Designing an antibody against a CBM2 domain-containing protein

How does an antibody grip a surface made largely of small and polar residues? This site on a CBM2 domain-containing protein from the Terrabacteria group offers a tryptophan, a tyrosine and a few charges among many hydrogen-bonding groups. Burying a polar group strips away its water, a cost best repaid by a well-placed partner.

Target sequence: MAYTATSWSNGFTGDVTITNTGGAAVNGWALAFSFPNGQQVTNSWNAAVTQSGAAVTARNAGYNGTIAAGGTVSFGFQGTHGGTNQPPTGWALNGSPCTT

Starting antibody variable domains: VH: EVQLVQSGAEVKKPGASVKVSCKASGYTFTYYYIHWVRQAPGQGLEWIGGIDPKLGTTIYRRKFQGRVTMTADTSTSTVYMELSSLRSEDTAVYYCARIHPNEPHYWGQGTLVTVSS VL: DVQVTQSPSSLSASVGDRVTITCRSSQSLYDGDGYNYLSWYLHKPGKAPQLLIYEVSNRASGVPDRFSGSGSGTDFTLTISSLQPEDFATYYCMQDYSSSITFGQGTKVEIK

Modelled complex:
């Protein structure tokens, strides 16, 4: 997966691209990750995003749940931060750690 | 302000194709899928498919697979939907829409496509 | 494809009436973590559809408190607690689950 953020004084957008490097299609995806700096997700697109403390789960929308072998999907979110906005850690797709 | 502005009404013969445009403004075009939904006279809303402008990835409702093509032009922030092999039952108002699991959602003004012999 | 079916197909009501519309999906819209992929739209002739409720019960910005949604899994309800003149319209439920978007057939709410 790949992550890019655009930050301003107390807010940011995050842009995530998931690539299926496996040999089989993924049908239904959930991407887990953790924010290190107290960031809070306030809005999202192309995914259903839930957050509990630092832990975040982004689940597919109804229209982008299948990722063909070698294929990609993207989603994004808007959030807040308290001045420090380091990238999330602990990325896992359907319970399996992600590579970048 | 977010706006989705569609091309004008079309009149087509059976067997022809139609290409409807949807120009987006007021947001980062590549962030959101654009979906196409139609409403035939006296009928409900029917989803046709959607496109991710960032990746060019499409998903089509099975009913339209093989007859619909969606494309995106990031340089003009415009999505296109082309429907081929038109039939009279394809007469409908076609909407482009920015739909996702959260809010807000935005819809174009609609494009009437009339298919008549 | 996940199908959603609304009941009733139409109804007649007076201003001030409580109106209830149901939506039933052919399979559960619940993701196992408390998220259900169901929304409600209002549609008037000559206008684009308007989002009322997302994720079962969340009112979209600007939607009055008289609109509420409830349900889980396969059975969902839109309630209008006191119908107003501007609420006479066609209402759609929409699912966004299982690799498709599907609308209910619509419920037309008419003046009695």
């Amino acid at each position: 997966m790949a992550y890019t953020a655009t930050s301003w004084s107390n807010g940011f957008t995050g842009d995530v691209t998931i690539t299926n490097t496996g040999g089989a299609a993924v049908n239904g995806w959930a991407l887990a990750f953790s924010f290190p700096n107290g960031q809070q997700v306030t809005n999202s697109w192309n995914a259903a995003v839930t957050q509990s403390g630092a832990a975040v789960t982004a689940r597919n929308a109804g229209y982008n749940g299948t990722i063909a072998a070698g294929g990609t999907v993207s989603f994004g979110f808007q959030g807040t931060h308290g001045g420090t906005n380091q990238p999330p850690t602990g990325w896992a797709l359907n319970g399996s750690p992600c590579t970048t | 302000e977010v706006q989705l502005v569609q091309s004008g009404a079309e009149v087509k013969k059976p067997g022809a194709s139609v290409k409807v445009s949807c120009k987006a403004s007021g947001y980062t075009f590549t962030y959101y899928y654009i979906h196409w939904v139609r409403q035939a006279p006296g009928q409900g809303l029917e989803w046709i498919g959607g496109i991710d402008p960032k990746l060019g990835t499409t998903i089509y409702r099975r009913k339209f697979q093989g007859r619909v093509t969606m494309t995106a032009d990031t340089s003009t922030s415009t999505v296109y939907m082309e429907l081929s092999s038109l039939r009279s039952e394809d007469t409908a108002v076609y909407y482009c829409a920015r739909i996702h699991p959260n809010e807000p959602h935005y819809w174009g003004q609609g494009t009437l496509v009339t298919v008549s012999s | 494809d996940v199908q959603v079916t609304q009941s009733p197909s139409s109804l007649s009501a007076s201003v001030g009436d409580r109106v209830t519309i149901t939506c039933r999906s052919s399979q559960s819209l619940y993701d196992g973590d408390g998220y259900n992929y169901l929304s409600w739209y209002l549609h008037k002739p000559g206008k684009a559809p308007q989002l009322l409720i997302y994720e079962v019960s969340n009112r979209a910005s600007g939607v009055p408190d008289r609109f509420s949604g409830s349900g889980s899994g396969t059975d969902f309800t839109l309630t209008i607690s006191s119908l107003q003149p501007e609420d006479f319209a066609t209402y759609y439920c929409m699912q966004d689950y299982s690799s498709s978007i599907t609308f209910g057939q619509g419920t037309k709410v008419e003046i009695k």

All structures and binding effects here are computed, not measured. Residues are numbered sequentially along each chain. Each trial modifies and is compared with the reference, the best design so far, beginning with the starting antibody.

1. Does changing heavy-chain Ile59 to Leu and Ile99 to Thr reduce affinity? Yes, predicted affinity falls sharply. In the reference, Ile59 rests against target Tyr63, and the backbone of Ile99 hydrogen-bonds to the same residue. The variant cannot be placed reliably on the target, so a disturbed fit around Tyr63 is only a possible explanation.

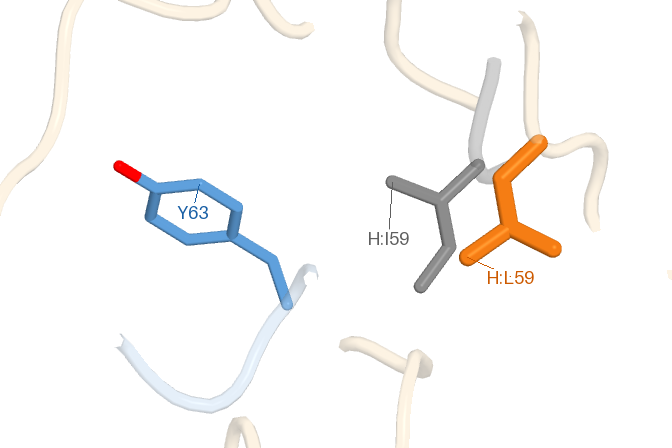
Heavy-chain Ile59 to Leu beside target Tyr63, with the old side chain gray, the new one orange and target residues blue. Each close-up shows one of several predicted models, with close polar atoms joined by dashes; some don't hold up in repeat predictions, and the text doesn't count them.

2. What is the likely effect of heavy-chain Tyr31 to Val and Asn102 to Gln? A large loss in predicted binding. Tyr31 lies against target Trp45 and hydrogen-bonds to target Thr13, while Asn102 only grazes the site. Valine lacks both the ring and the hydroxyl, which may matter, but the new contacts are uncertain.

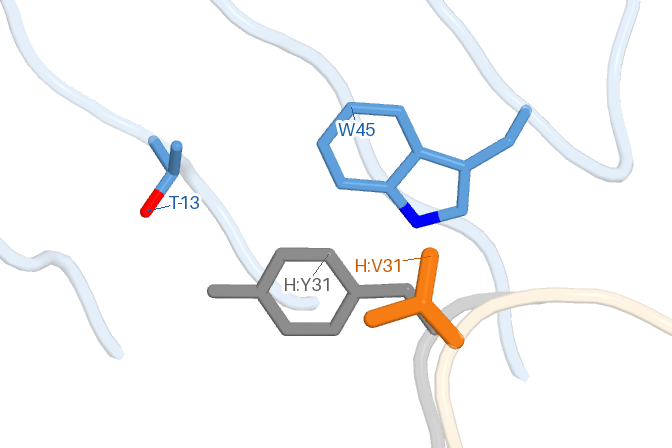
Heavy-chain Tyr31 to Val, with target Thr13 and Trp45.

3. Gain, loss or no change from heavy-chain Tyr33 to Arg and Leu55 to Tyr? A large predicted loss. Tyr33 fits against target Asn46, Tyr63 and Asn64, and Leu55 covers target Thr72 and Val73. A flexible charge and a bulkier ring could each spoil this packing, though no dependable structure shows how.

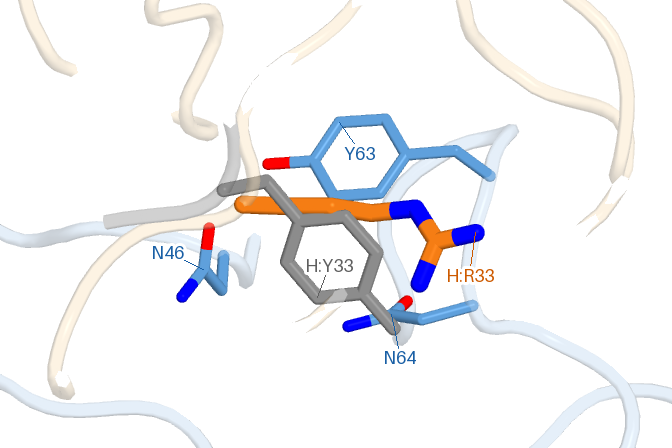
Heavy-chain Tyr33 to Arg, overlaid on the reference pose, with target Asn46, Tyr63 and Asn64.

4. How would binding shift with heavy-chain Tyr31 to Leu and His100 to Tyr? It is predicted to weaken greatly. Leucine cannot supply the side-chain hydrogen bond to target Thr13, and tyrosine may be too large where His100 bonds to the backbone of target Ser44. The variant's binding geometry is unresolved.

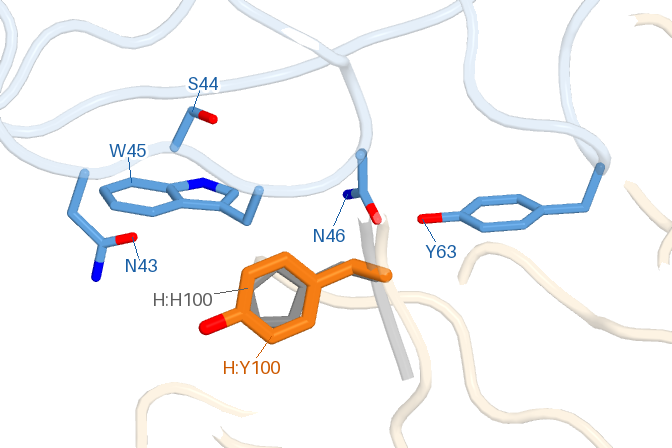
Heavy-chain His100 to Tyr near target Ser44, Trp45, Asn46 and Tyr63.

5. Does changing heavy-chain His35 to Phe and Asn102 to Tyr reduce affinity? Yes, computed affinity drops steeply. His35 sits against target Tyr63, while Asn102 skims target Asn43 and Ser44. Both replacements add bulk, so crowding is plausible, but there is no trustworthy pose to confirm it.

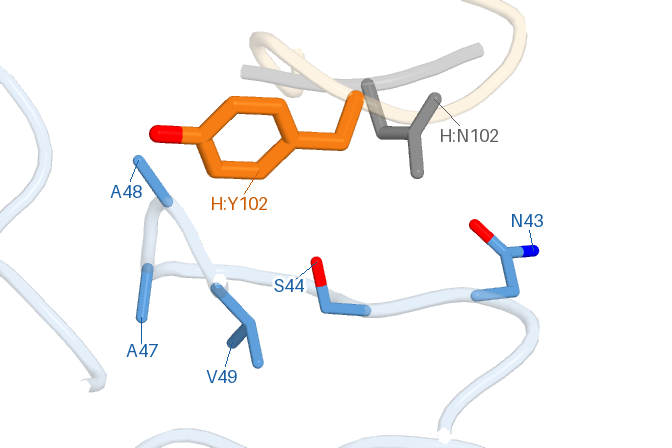
Heavy-chain Asn102 to Tyr, overlaid on the reference pose, near target Asn43, Ser44 and Ala48.

6. What is the likely effect of heavy-chain Tyr32 to Phe and Pro104 to Arg? Much weaker predicted binding. Tyr32 leans on target Trp45, whereas Pro104 has no lasting target contact. Replacing a rigid proline might reshape the third heavy-chain loop, but the new complex is uncertain and neither change can be singled out.

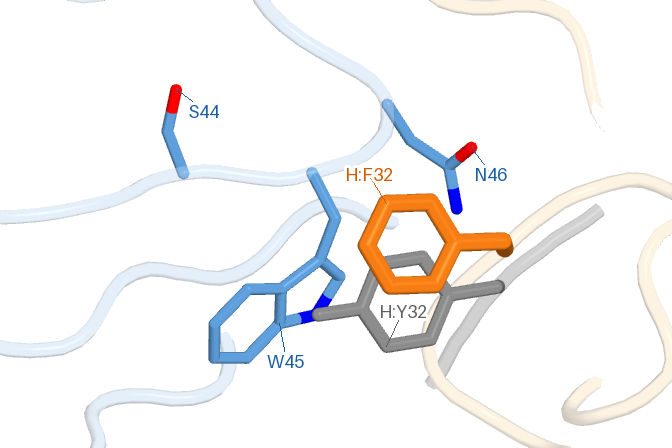
Heavy-chain Tyr32 to Phe, with target Ser44, Trp45 and Asn46.

7. Gain, loss or no change from heavy-chain Glu103 to Ser and light-chain Ser99 to Glu? A predicted loss, so the starting antibody remains the reference. Glu103 hardly reaches target Asn43, and Ser99 bonds backbone to backbone with target Gly62. With no reliable placement for the variant, these contacts leave the loss unexplained.

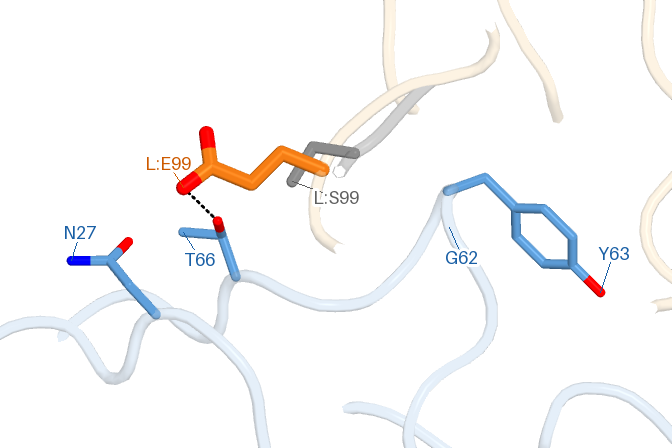
Light-chain Ser99 to Glu near target Gly62, Tyr63 and Thr66.

8. How would binding shift with heavy-chain Tyr31 to Arg and light-chain Ser99 to Asp? It is predicted to strengthen, and this design becomes the reference. Arg31 keeps the packing against target Trp45 and the backbone bond to target Asn46, but gives up the hydrogen bonds to Thr13 and Trp45. Asp99 only brushes target Gly62, where serine made a backbone bond, and heavy-chain Lys54 loses its salt bridge to target Asp15. The contacts do not explain the gain.

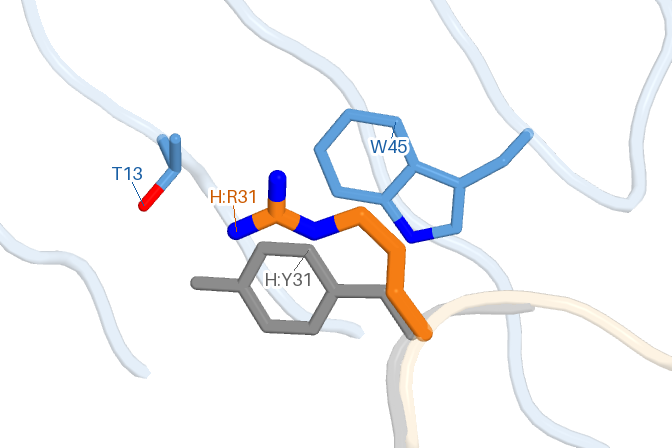
Heavy-chain Tyr31 to Arg, with target Thr13 and Trp45.

9. Does changing heavy-chain Leu55 to Ser and Pro101 to Val reduce affinity? Yes, modelled affinity decreases. Valine keeps proline's contacts with target Ala47, Ala48 and Ala61, but serine abandons target Thr72 and Val73. Light-chain Tyr37 also loses its bond to the backbone of target Asn60. These losses may outweigh a new salt bridge from heavy-chain Arg31 to target Asp15.

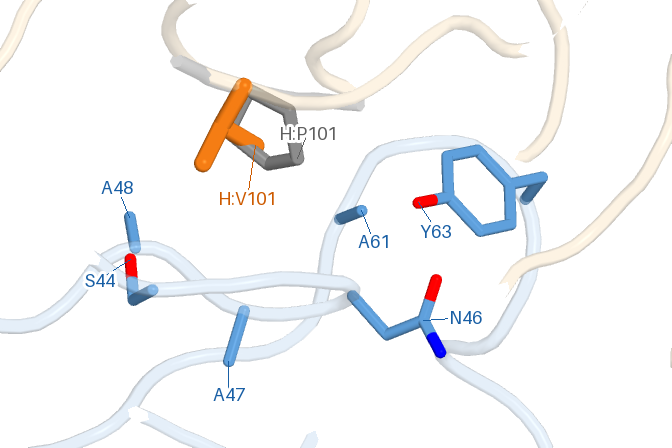
Heavy-chain Pro101 to Val beside target Ala47, Ala48 and Ala61.

10. What is the likely effect of heavy-chain His100 to Asn and light-chain Asp96 to Ser? A large gain in predicted binding, and both changes enter the reference. His100 had only glancing contacts by this stage, whereas Asn100 hydrogen-bonds to the backbone of target Ser44 and Asn46. Its compact amide, both donor and acceptor, seems well suited to this spot. Ser96 gives up a backbone bond to target Gly62, as does light-chain Ser100, while light-chain Asp99 gains one. Light-chain Tyr35 now meets target Arg59, and light-chain Tyr37 shifts from target Ala48 to Ala61. The credit belongs to the pair.

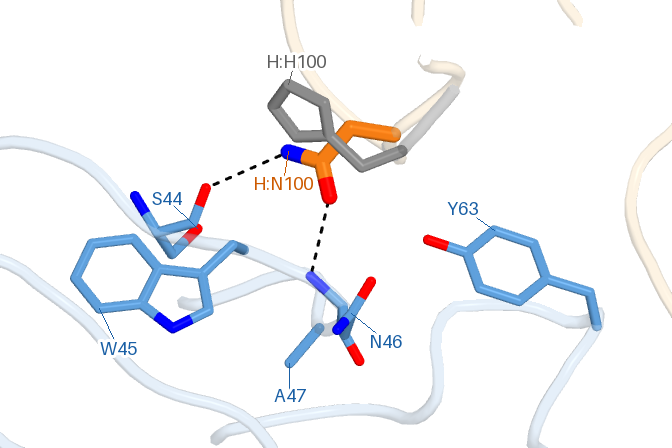
Heavy-chain His100 to Asn near target Ser44, Trp45, Asn46 and Tyr63.

11. Gain, loss or no change from heavy-chain Tyr32 to Phe and light-chain Ser96 to Asp? A large computed loss. Phe32 still meets target Trp45, and Asp96 recovers its backbone bond to target Gly62. However, heavy-chain Tyr33 loses its bond to target Asn46, and light-chain Tyr35 and Tyr37 lose their packing against target Arg59 and Ala61, respectively. Either change may unsettle these neighbours.

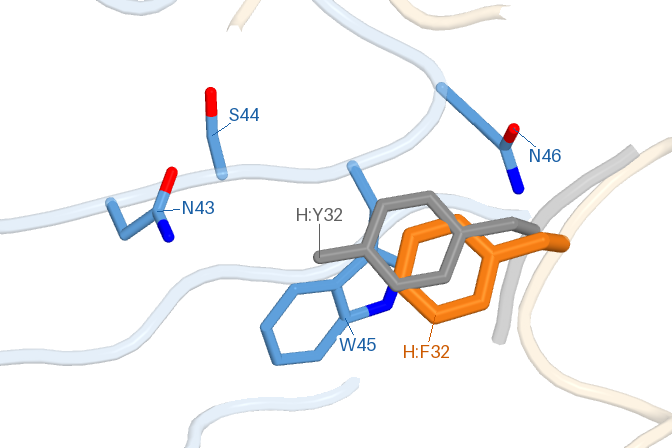
Heavy-chain Tyr32 to Phe, with target Asn43, Ser44, Trp45 and Asn46.

12. How would binding shift with heavy-chain Arg31 to Ala and Lys54 to His? It is expected to weaken greatly. Ala31 retains the contacts with target Trp45 and Asn46, and His54 hydrogen-bonds to target Ser74, which lysine scarcely reached. Light-chain Tyr35 slips off target Arg59, but the contacts account poorly for so large a drop.

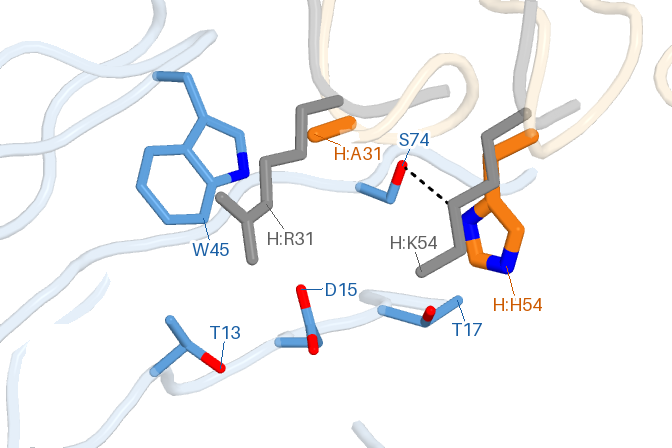
Heavy-chain Arg31 to Ala and Lys54 to His near target Asp15, Trp45 and Ser74.

13. Does changing heavy-chain Ile59 to Trp and light-chain Ser98 to Ala reduce affinity? Yes, predicted affinity falls a long way. Ile59 grazes target Tyr63, whereas tryptophan presses against target Asn64. Position 98 stays marginal to target Gly62, and light-chain Ser96 gains a backbone bond to Tyr63. The added contacts do not explain the loss, though the large ring may be hard to accommodate.

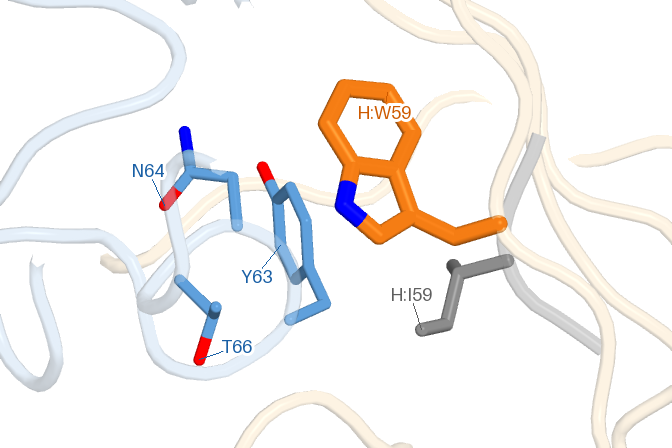
Heavy-chain Ile59 to Trp, with target Tyr63, Asn64 and Thr66.

14. What is the likely effect of light-chain Ser98 to Tyr and Asp99 to His? A loss in modelled binding. Ser98 brushes target Gly62, and tyrosine finds no steady partner. His99 keeps bonds to target Gly62 and Thr66 and rests against Thr66, but lacks aspartate's bonds to the backbone of target Gly65 and Thr66. A short carboxylate may suit that loop's backbone NH groups better. Light-chain Tyr35 also loses its packing against target Arg59.

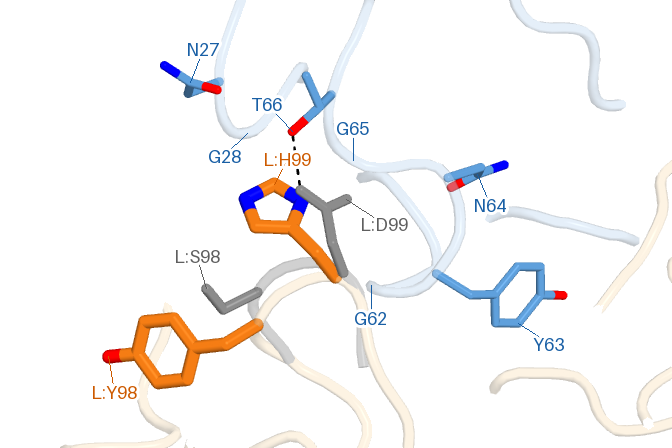
Light-chain Ser98 to Tyr and Asp99 to His near target Gly62, Gly65 and Thr66.

15. Gain, loss or no change from heavy-chain Arg31 to Tyr and Asn100 to His? A large predicted loss. Both changes restore starting residues. Tyr31 matches arginine's contacts with target Trp45 and Asn46, but His100 forfeits the bonds to the backbone of target Ser44 and Asn46. This points toward Asn100 as important, without isolating it.

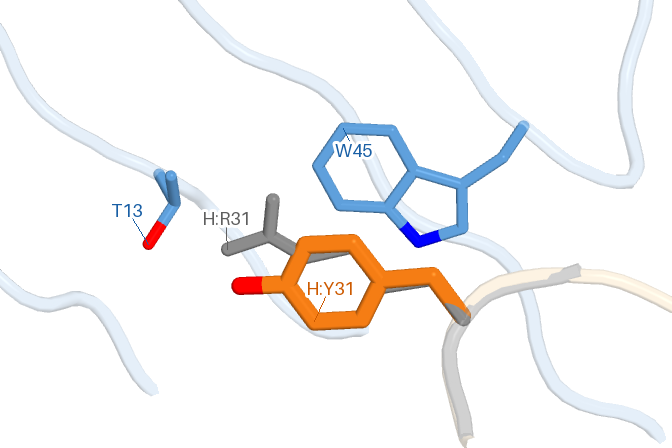
Heavy-chain Arg31 to Tyr, with target Thr13 and Trp45.

16. How would binding shift with heavy-chain Tyr32 to Asp and light-chain Asp31 to Tyr? It is predicted to weaken sharply. Heavy-chain Asp32 scarcely reaches target Trp45, where the ring used to pack. Light-chain Tyr31 trades a salt bridge with target Arg59 for a bond to the backbone of target Gly28. Both swaps appear to undo a chemical match, and heavy-chain Asn100 also loses its bond to target Ser44.

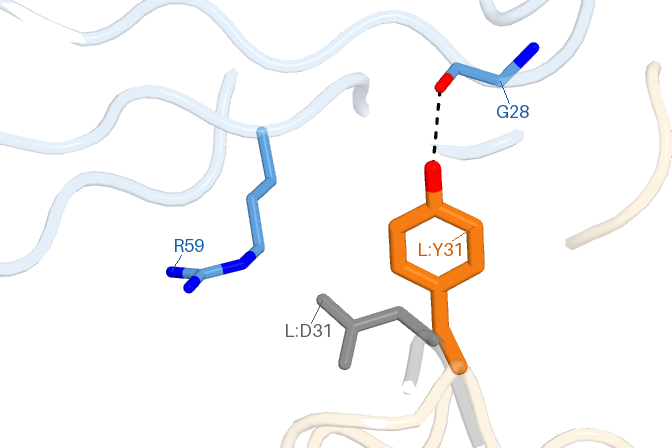
Light-chain Asp31 to Tyr, with target Gly28 and Arg59.

17. Does changing heavy-chain Asn100 to Tyr and Pro101 to Phe reduce affinity? Yes, computed affinity is far lower. Tyr100 lies against target Trp45 and Asn46 and bonds to the backbone of target Ala47, replacing asparagine's bonds. Phe101 loses proline's contact with target Ala61. Backbone bonds from heavy-chain Tyr33 and Ile99 also disappear, suggesting that the rings push neighbouring residues out of alignment.

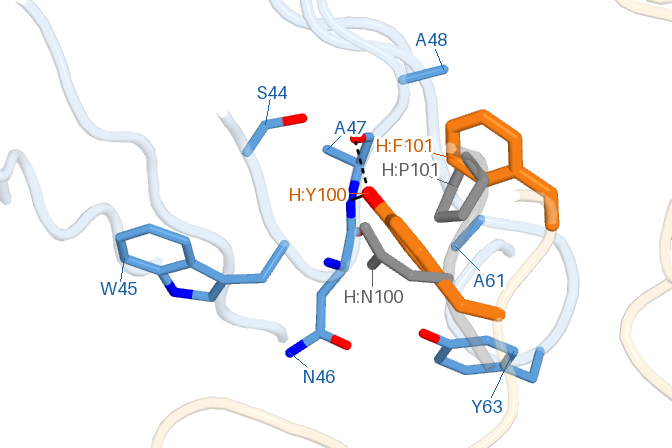
Heavy-chain Asn100 to Tyr and Pro101 to Phe near target Trp45, Asn46, Ala47 and Ala61.

18. What is the likely effect of heavy-chain Pro101 to Lys and light-chain Ser96 to Gln? A large loss in predicted binding. Lys101 still meets target Ala48 and Ala61 but loses Ala47, and light-chain Tyr35 leaves Ala48. Gln96, like serine, only skirts target Ala61 through Tyr63. A charge may be unwelcome on the alanine patch, or glutamine may be too large.

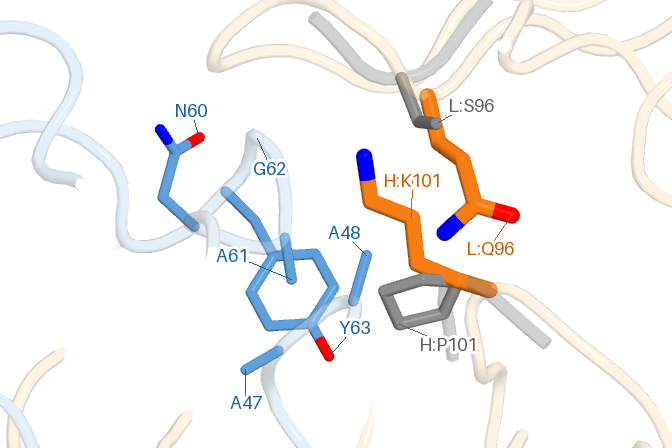
Heavy-chain Pro101 to Lys and light-chain Ser96 to Gln near target Ala47, Ala48, Ala61 and Gly62.

The best design comes from trial 10 and is predicted to bind far better than the start. It carries heavy-chain Tyr31 to Arg and His100 to Asn, with light-chain Asp96 to Ser and Ser99 to Asp.

Final sequences: VH: EVQLVQSGAEVKKPGASVKVSCKASGYTFTRYYIHWVRQAPGQGLEWIGGIDPKLGTTIYRRKFQGRVTMTADTSTSTVYMELSSLRSEDTAVYYCARINPNEPHYWGQGTLVTVSS VL: DVQVTQSPSSLSASVGDRVTITCRSSQSLYDGDGYNYLSWYLHKPGKAPQLLIYEVSNRASGVPDRFSGSGSGTDFTLTISSLQPEDFATYYCMQSYSDSITFGQGTKVEIK

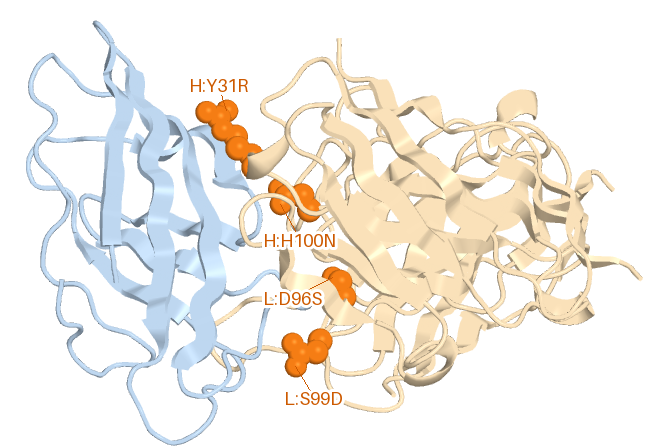
The final complex, with the target pale blue, the antibody pale orange and side chains that differ from the start as orange spheres.

What does this target want? Because every change was paired, preferences at single positions are inferences. The predictions favor short polar side chains that reach the target's backbone: heavy-chain Asn100 for target Ser44 and Asn46, and light-chain Asp99 for target Gly65 and Thr66. They also favor a small serine at light-chain position 96.

Around those bonds, the favored design covers target Trp45 with heavy-chain Arg31 and Tyr32, and target Tyr63 with heavy-chain Tyr33 and His35. Nonpolar heavy-chain Pro101 fits the target's alanine patch, heavy-chain Leu55 covers target Thr72 and Val73, and heavy-chain Asp52 bonds to target Ser74. Light-chain Asp31 and Asp33 supply negative charge for target Arg59, while light-chain Tyr35 and Tyr37 lie along that residue and the loop after it.

The predictions argue against adding bulk at heavy-chain positions 59, 100 and 101, or removing the partners of target Trp45 and Arg59. A new contact deserves little weight until the bonds around it have been checked.